Nanobody variants against the UPF0102 protein HYW15_00700

The starting design is a nanobody whose CDR loops sit across a helix, a strand and neighboring loops of HYW15_00700, a UPF0102 protein from the Parcubacteria group.

Target: MKTQKQVVGNIGEDLASMFLMKHGFKVIERNYRKKWGEIDIVAEKEGVLHFVEVKAISNPNFRPEDAMRAWKKQRLSRAIRTYLLDHKIPDETDFRIDIAAVFLDFLHKKARIRMLENVNL

Starting nanobody: QLQLVESGGGLVQAGGSMRLSCAASGSISNRKMGWHRQAPGKQRELVAAILFAETEYDDSVKGRFTISRDNTKNTVYLQMNSLKVEDTAVYYCARLTLYSDSDAAYWGQGTQVTVSS

Structure prediction before any mutation:
Amino acid sequence: MKTQKQVVGNIGEDLASMFLMKHGFKVIERNYRKKWGEIDIVAEKEGVLHFVEVKAISNPNFRPEDAMRAWKKQRLSRAIRTYLLDHKIPDETDFRIDIAAVFLDFLHKKARIRMLENVNL
Amino acid sequence: QLQLVESGGGLVQAGGSMRLSCAASGSISNRKMGWHRQAPGKQRELVAAILFAETEYDDSVKGRFTISRDNTKNTVYLQMNSLKVEDTAVYYCARLTLYSDSDAAYWGQGTQVTVSS
Repeated sequence: MKTQKQVVGNIGEDLASMFLMKHGFKVIERNYRKKWGEIDIVAEKEGVLHFVEVKAISNPNFRPEDAMRAWKKQRLSRAIRTYLLDHKIPDETDFRIDIAAVFLDFLHKKARIRMLENVNL
Repeated sequence: QLQLVESGGGLVQAGGSMRLSCAASGSISNRKMGWHRQAPGKQRELVAAILFAETEYDDSVKGRFTISRDNTKNTVYLQMNSLKVEDTAVYYCARLTLYSDSDAAYWGQGTQVTVSS
């Protein structure tokens, strides 16, 4: 049985995935998980690999820049390294880390997505 | 075409501290970066590596040296504390390959560190 938090998070990931595909991304994998970290979405566009962290937000004042604090950065860093090694991604492959902030407005049944592109870990 | 320029080397007494800097001509944000050193007549050896926030150190420098990076300045640092005479070497900044700490796609020209007793 899924919790309310899990349902909201799943909606956010579904919406982010659809947004990415609409904007020309190919979604390669979702919910890549290891004991030491996870990646919400792995996508590709124009030869660039994108590791996307999805944050579902109901507070319209939330700043996407605040989504990546220390412990989360560390877990994502570890998962990305593992992904690159596991999939034998060529060393010179360009990649980026993005945040998809999914603002959910349940009262008006609307969602808005803001992408913070190419963040640093 | 990445260029790496080291600075901060020089002469220091044993027990002292020194900070090396490596300025990159381009983005290093998602690249494995590191420091190697080579003492006269010796093989070049890994000192420290960093990828994102993950660091690795040679056992001989653990607890004494700290690698860090400032991605907004495209700069990598090596803070060296409790220096020993055996730390005397030319220190090279490198953009390492993901798969090997001994292979680099780009090397700097190196900076001399001399630790006197």

Nothing here is measured in a lab: all structures and outcomes are computed predictions. Numbering is sequential along each chain rather than by an antibody scheme.

In CDR1, Asn30 and Arg31 hydrogen-bond to the target backbone at Phe95 and Asp91, respectively. In CDR2, Phe52 fills a mostly hydrophobic patch of target Ser77, Ile80, Phe95, Ile97 and Leu121, while Glu54 and Glu56 form salt bridges with target Arg78 and Arg81. Binder Leu51 rests against that same Arg81, with binder Lys32 nearby despite its like charge. In CDR3, Arg95 pairs with target Asp91 and Glu92, Thr97 leans on that aspartate, and Leu98 and Tyr99 together cover target Leu84 and Leu85.

The first mutant has isoleucine in place of Phe52, and it is predicted to be helpful. Isoleucine holds the same patch except for target Ile97, while the neighboring binder backbone gains hydrogen bonds to target Ser77 and binder Ala53 meets target Lys73. The smaller side chain probably lets CDR2 settle closer to the helix. This becomes the best design so far.

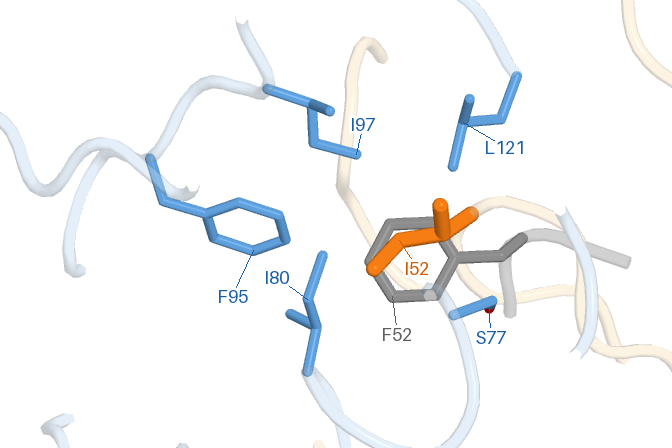
Isoleucine (orange) in place of Phe52 (gray), with target Ser77, Ile80, Phe95, Ile97 and Leu121 in blue. Each close-up shows one of several predicted models, with close polar atoms joined by dashes; the description keeps to bonds found in a majority of the models.

Serine in place of Arg31, with aspartate in place of Glu56, is predicted to be harmful. Neither shorter side chain keeps a steady hold, so hydrogen bonds to the target backbone and the salt bridge to target Arg81 disappear. Either edit could be responsible, and both are dropped.

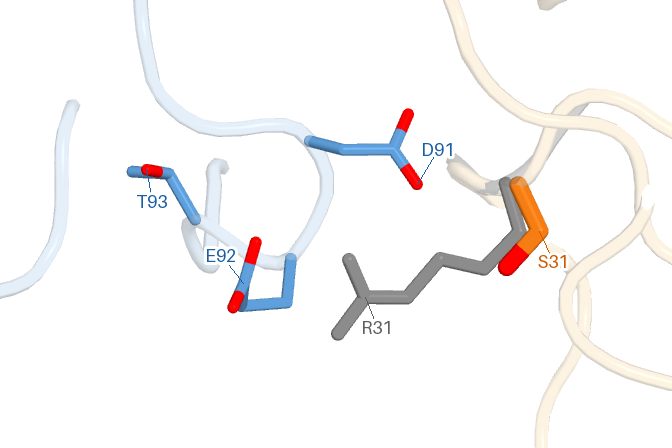
Serine in place of Arg31, near target Asp91, Glu92 and Thr93.

In CDR3, serine in place of Thr97 and isoleucine in place of Leu98 are predicted to be helpful together. Serine hydrogen-bonds to target Asp91, where threonine only rested. Isoleucine keeps the backbone bond to that aspartate and lies against target Leu84 and Leu85, while binder Tyr99 gains a bond to the backbone of target Leu84. This looks like a better matching of polar and greasy surfaces, and both edits carry forward.

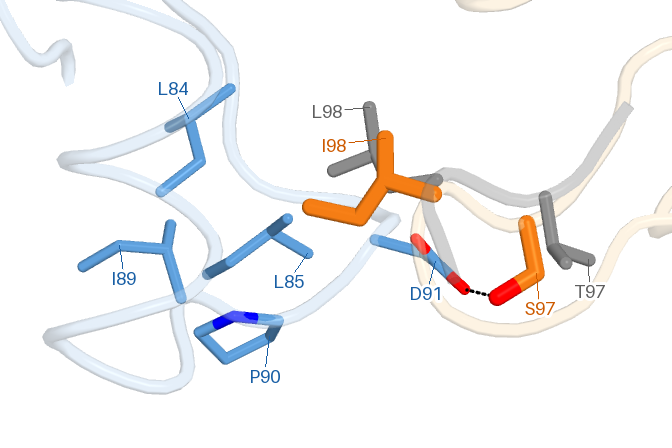
Serine in place of Thr97 and isoleucine in place of Leu98, near target Leu84, Leu85 and Asp91.

Tyrosine in place of Arg31 is predicted to be harmless, with no gain, and is not kept. The ring only brushes target Asp91 and Glu92, giving up arginine's bonds to the target backbone. Those bonds appear dispensable.

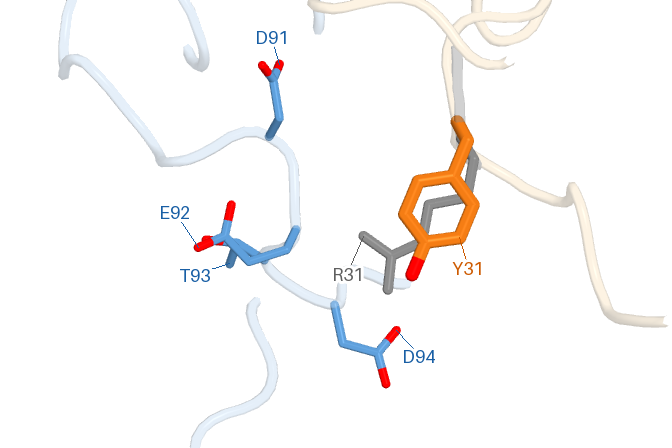
Tyrosine in place of Arg31, beside target Asp91 through Asp94.

With valine in place of Tyr99, the predicted effect is harmful. Tyrosine stretches across target Leu85, Lys88, Ile89 and Asp91 and bonds to the backbone of target Leu84 and Ile89. Valine hardly reaches this surface, so the lost coverage and hydrogen bonding are the likely cost.

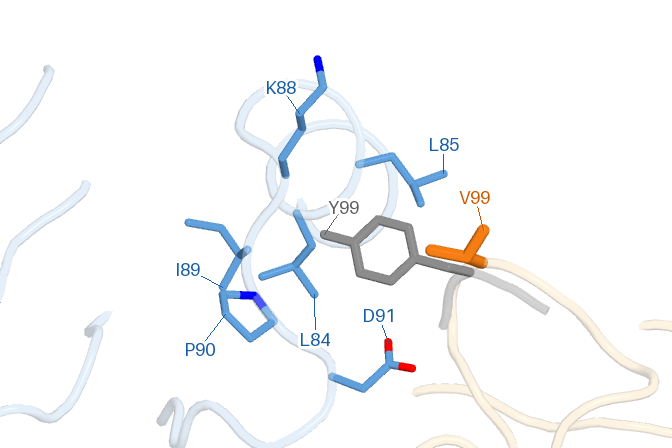
Valine in place of Tyr99, facing target Leu84, Leu85 and Lys88 through Asp91.

Glutamine in place of Arg31 plus aspartate in place of Glu54 comes out neutral in the prediction. Glutamine loses the bonds to the target backbone, again without apparent penalty. Aspartate lets go of target Ser77 but preserves the salt bridge to target Arg78. The best design so far is unchanged.

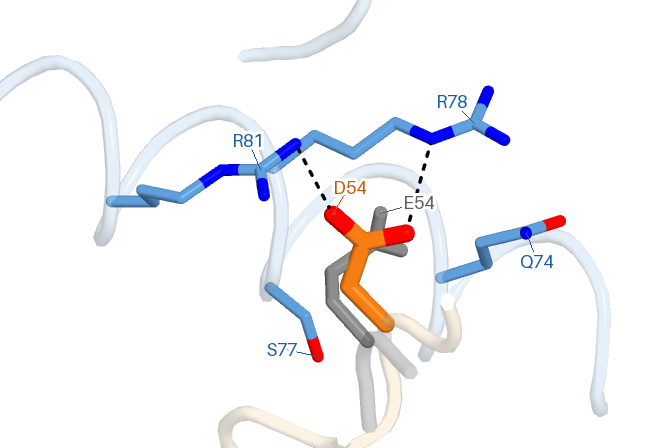
Aspartate in place of Glu54, near target Gln74, Ser77, Arg78 and Arg81.

A mutant with asparagine in place of Ile98 and lysine in place of Tyr99 is predicted to be harmful. The backbone bond from binder position 98 to target Asp91 survives, but its packing against target Leu84 and Leu85 goes, and lysine recovers little of tyrosine's reach. Polar side chains plausibly make poor partners for these leucines.

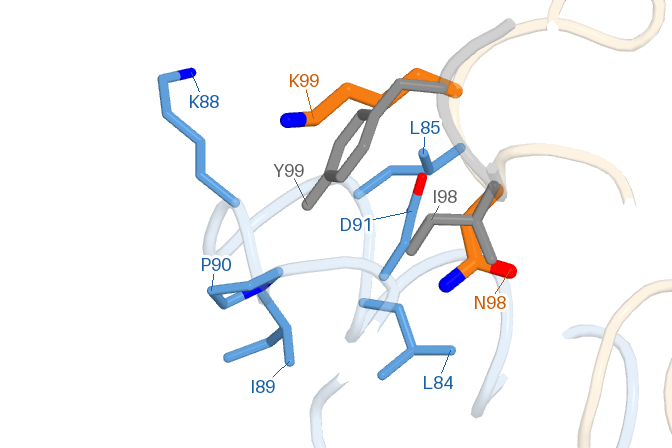
Asparagine in place of Ile98 and lysine in place of Tyr99, near target Leu84, Leu85 and Asp91.

Serine in place of Ala105 is predicted to be harmless but no improvement, so alanine stays. Both residues only graze target Glu92 from the edge of CDR3. A salt bridge from binder Glu56 to target Arg81 appears without evident benefit.

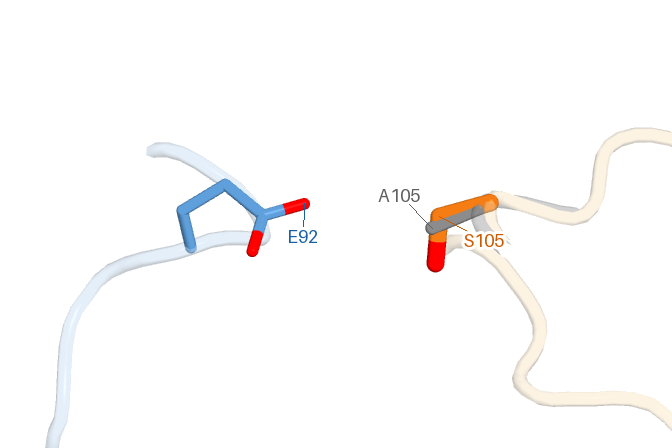
Serine in place of Ala105, beside target Glu92.

Threonine in place of Arg31, combined with tyrosine in place of Arg95, is predicted to be very harmful. The salt bridge to target Glu92 is gone and the nanobody sits in a different orientation, with the new tyrosine against target Gly47. Removing both positive charges beside an acidic loop may unsettle the docking, though the added ring could also matter.

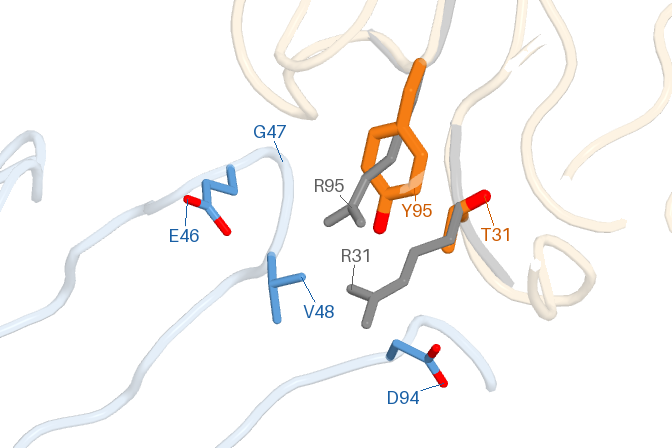
Threonine in place of Arg31 and tyrosine in place of Arg95, with the old binder laid onto the new pose near target Gly47 and Asp94.

Putting phenylalanine in place of Ile52 and valine in place of Tyr99 is strongly harmful in the prediction. Phenylalanine touches the same target residues as isoleucine, while valine retains only target Leu85. Binder Asn30 also moves its hydrogen bond from target Phe95 to Val119. The loss exceeds that of valine alone, which supports isoleucine at binder position 52.

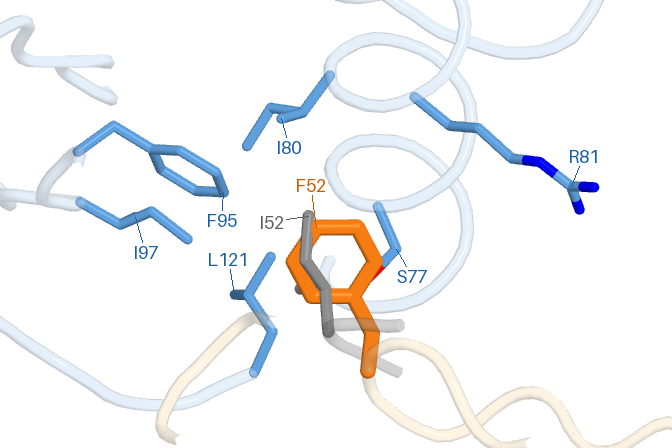
Phenylalanine in place of Ile52, among target Ser77, Ile80, Phe95 and Leu121.

For histidine in place of Arg95 with asparagine in place of Ala105, the predicted effect is neutral, and neither is kept. The salt bridge to target Glu92 is lost, but binder Tyr106 now hydrogen-bonds to that glutamate and the asparagine rests on target Asp91. These new contacts may compensate.

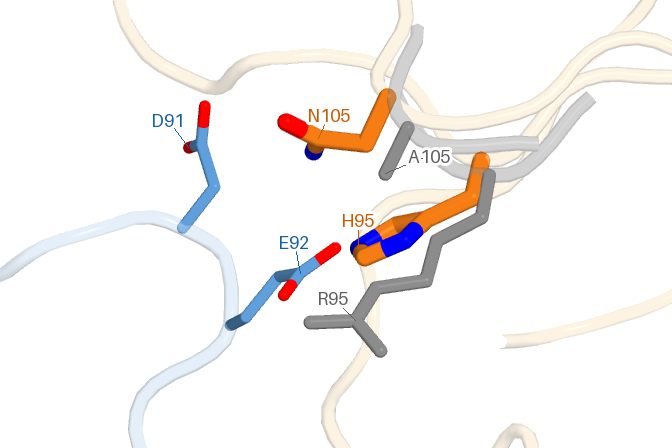
Histidine in place of Arg95 and asparagine in place of Ala105, near target Asp91 and Glu92.

Leucine in place of Ser29 and aspartate in place of Glu54 are predicted to be helpful. Leucine reaches from CDR1 to lie against target Asn120, which serine scarcely touched. Aspartate keeps the salt bridge to target Arg78, and binder Ile52 picks up target Ile97. Since the aspartate was earlier part of a neutral pair, leucine is a plausible contributor, but it is not tested alone. Both edits join the best design so far.

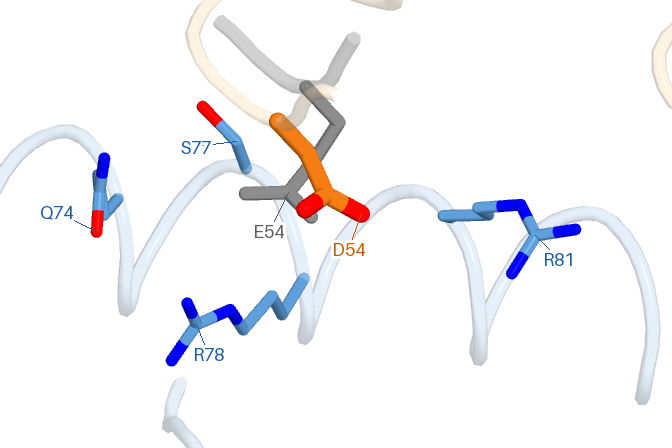
Aspartate in place of Glu54, alongside target Gln74, Ser77, Arg78 and Arg81.

Glutamate in place of Lys32, together with tryptophan in place of Tyr99, is predicted to be very harmful. Reversing the charge beside target Arg81 looks attractive on paper, as does keeping a ring over target Leu85. Yet this mutant cannot be placed reliably on the target, so there are no contacts to explain the result.

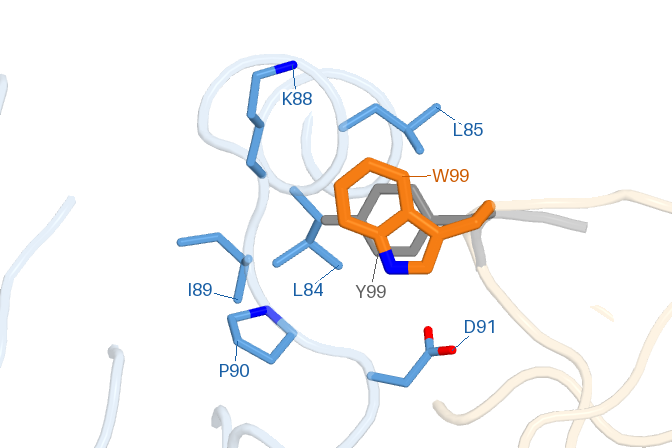
Tryptophan in place of Tyr99, with target Leu84, Leu85 and Lys88 through Asp91.

Isoleucine in place of Asn30 with glutamate in place of Leu51 has a severely harmful predicted effect. Glutamate forms a salt bridge with target Arg81, but isoleucine cannot make asparagine's side-chain bond to the backbone of target Phe95. The nanobody slides, taking its Ile52 off target Ile80 and Phe95. The added charge pair apparently cannot make up for that displacement.

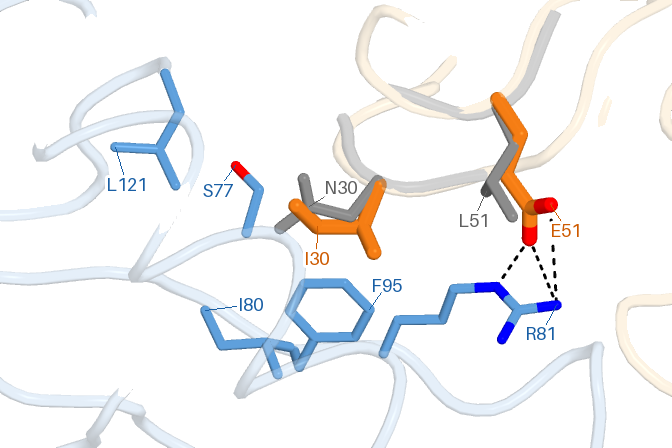
Isoleucine in place of Asn30 and glutamate in place of Leu51, with the old binder laid onto the new pose near target Ile80, Arg81 and Phe95.

Tyrosine in place of Arg31 and threonine in place of Ser97 are predicted to be harmful. Binder position 31 makes only glancing contact either way, whereas threonine trades the hydrogen bond to target Asp91 for simple packing, and binder Ile98 leaves target Leu84. The tyrosine alone was neutral in an earlier background, so suspicion falls on threonine.

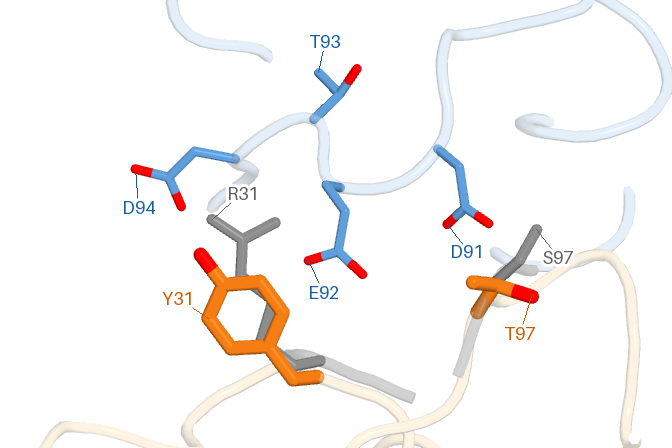
Tyrosine in place of Arg31 and threonine in place of Ser97, near target Asp91 through Asp94.

With glutamine in place of both Lys32 and Leu51, the prediction is very harmful. The like charge beside target Arg81 is gone, and binder Gln51 still lies against that arginine. However, binder Asn30 loses its bond to target Phe95, and binder Ile52 leaves target Ile80 and Phe95. One or both original residues may help hold the loops in register.

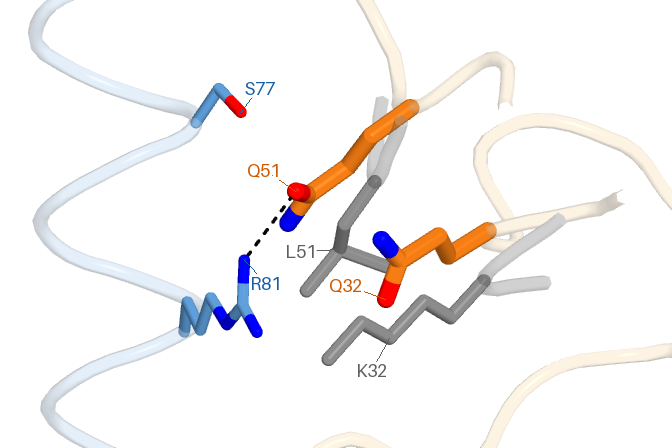
Glutamine in place of both Lys32 and Leu51, near target Ser77 and Arg81.

Serine in place of Leu29, paired with leucine in place of Tyr99, is predicted to be harmful. Target Asn120 loses its packing with binder position 29 and framework Asn71. The new leucine covers target Leu85 but lacks tyrosine's hydrogen bonds and wider reach. Both sites could contribute to the loss.

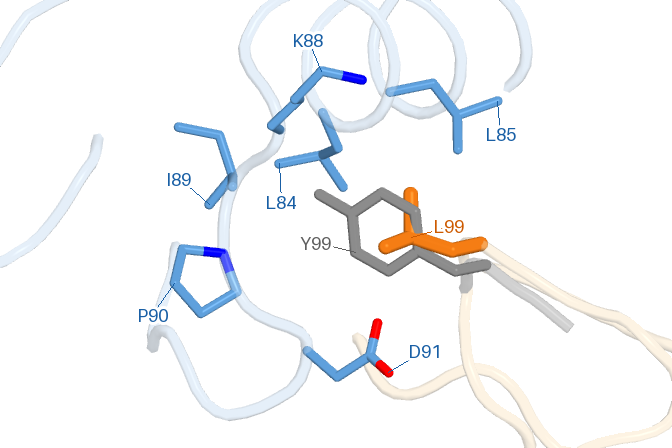
Leucine in place of Tyr99, facing target Leu84, Leu85 and Lys88 through Asp91.

Tyrosine in place of Ser97 plus aspartate in place of Tyr99 is predicted to be harmless, without a gain, and is not kept. Serine's bond to target Asp91 and nearly all the old tyrosine's contacts vanish. The new ring lies on target Asp91, binder Arg95 regains a salt bridge there, and binder Ile98 meets target Arg81. That may offset the losses, though the contacts explain it only partly.

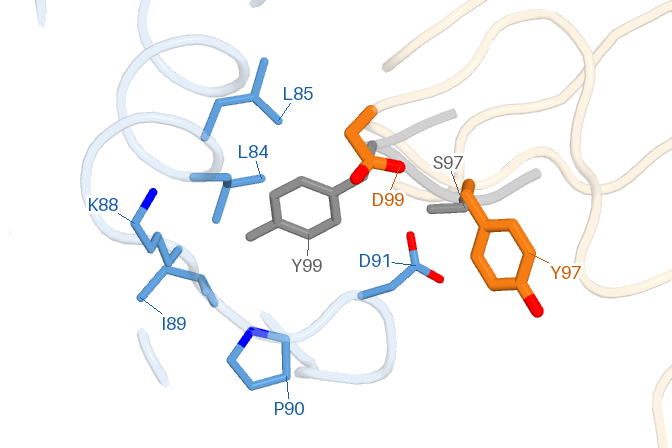
Tyrosine in place of Ser97 and aspartate in place of Tyr99, near target Leu85, Ile89 and Asp91.

Alanine in place of Leu51 with asparagine in place of Ser97 comes out harmful in the prediction. Alanine still touches target Arg81, but asparagine rests on target Asp91 without serine's hydrogen bond. Binder Ile52 loses target Ile97, and binder Ile98 loses target Leu84, suggesting a looser fit that cannot be assigned to either edit alone.

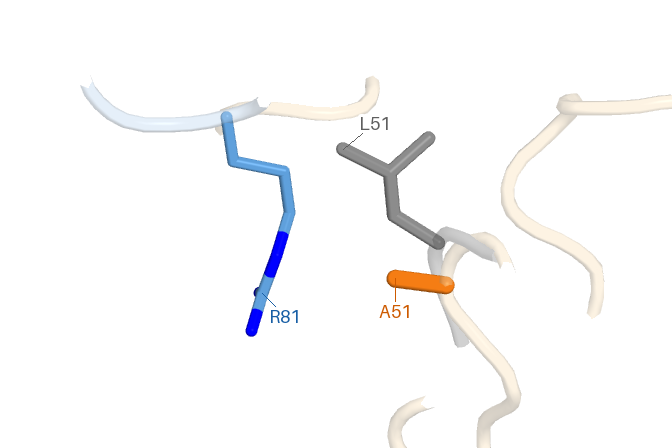
Alanine in place of Leu51, beside target Arg81.

The best design overall has leucine in place of Ser29, isoleucine in place of Phe52, aspartate in place of Glu54, serine in place of Thr97 and isoleucine in place of Leu98. It is predicted to be far better than the start, with a confidently modelled interface.

Final nanobody: QLQLVESGGGLVQAGGSMRLSCAASGSILNRKMGWHRQAPGKQRELVAAILIADTEYDDSVKGRFTISRDNTKNTVYLQMNSLKVEDTAVYYCARLSIYSDSDAAYWGQGTQVTVSS

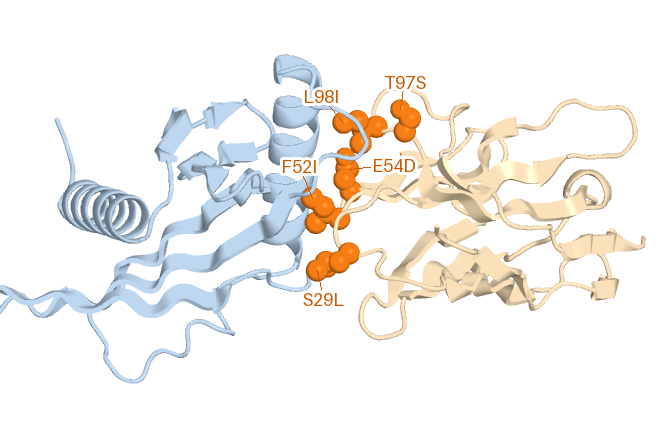
The whole final complex, with the target pale blue, the binder pale orange and side chains that differ from the start as orange spheres.

Against this target, the predictions favor a compact hydrophobic side chain at binder position 52, isoleucine over phenylalanine, on the patch around target Ile80 and Phe95. Around it, the favored binder has Asn30 bonding to the target strand, an acid at position 54 facing target Arg78, and Leu29 against target Asn120. In CDR3 the predictions favor Ser97 bonding to target Asp91, a hydrophobic residue at 98 by target Leu84, and Tyr99 spanning the helix end and adjoining loop.

Binder positions 31 and 105 look tolerant, while replacing binder Tyr99 is tolerated only in the mutant that also has tyrosine at 97. The predictions argue against losing binder Arg31 and Arg95 together. They also discourage tidying the charges around target Arg81 through binder Lys32 or Leu51: each paired mutant that does so fares much worse, with the hydrophobic anchor displaced or no reliable docking at all.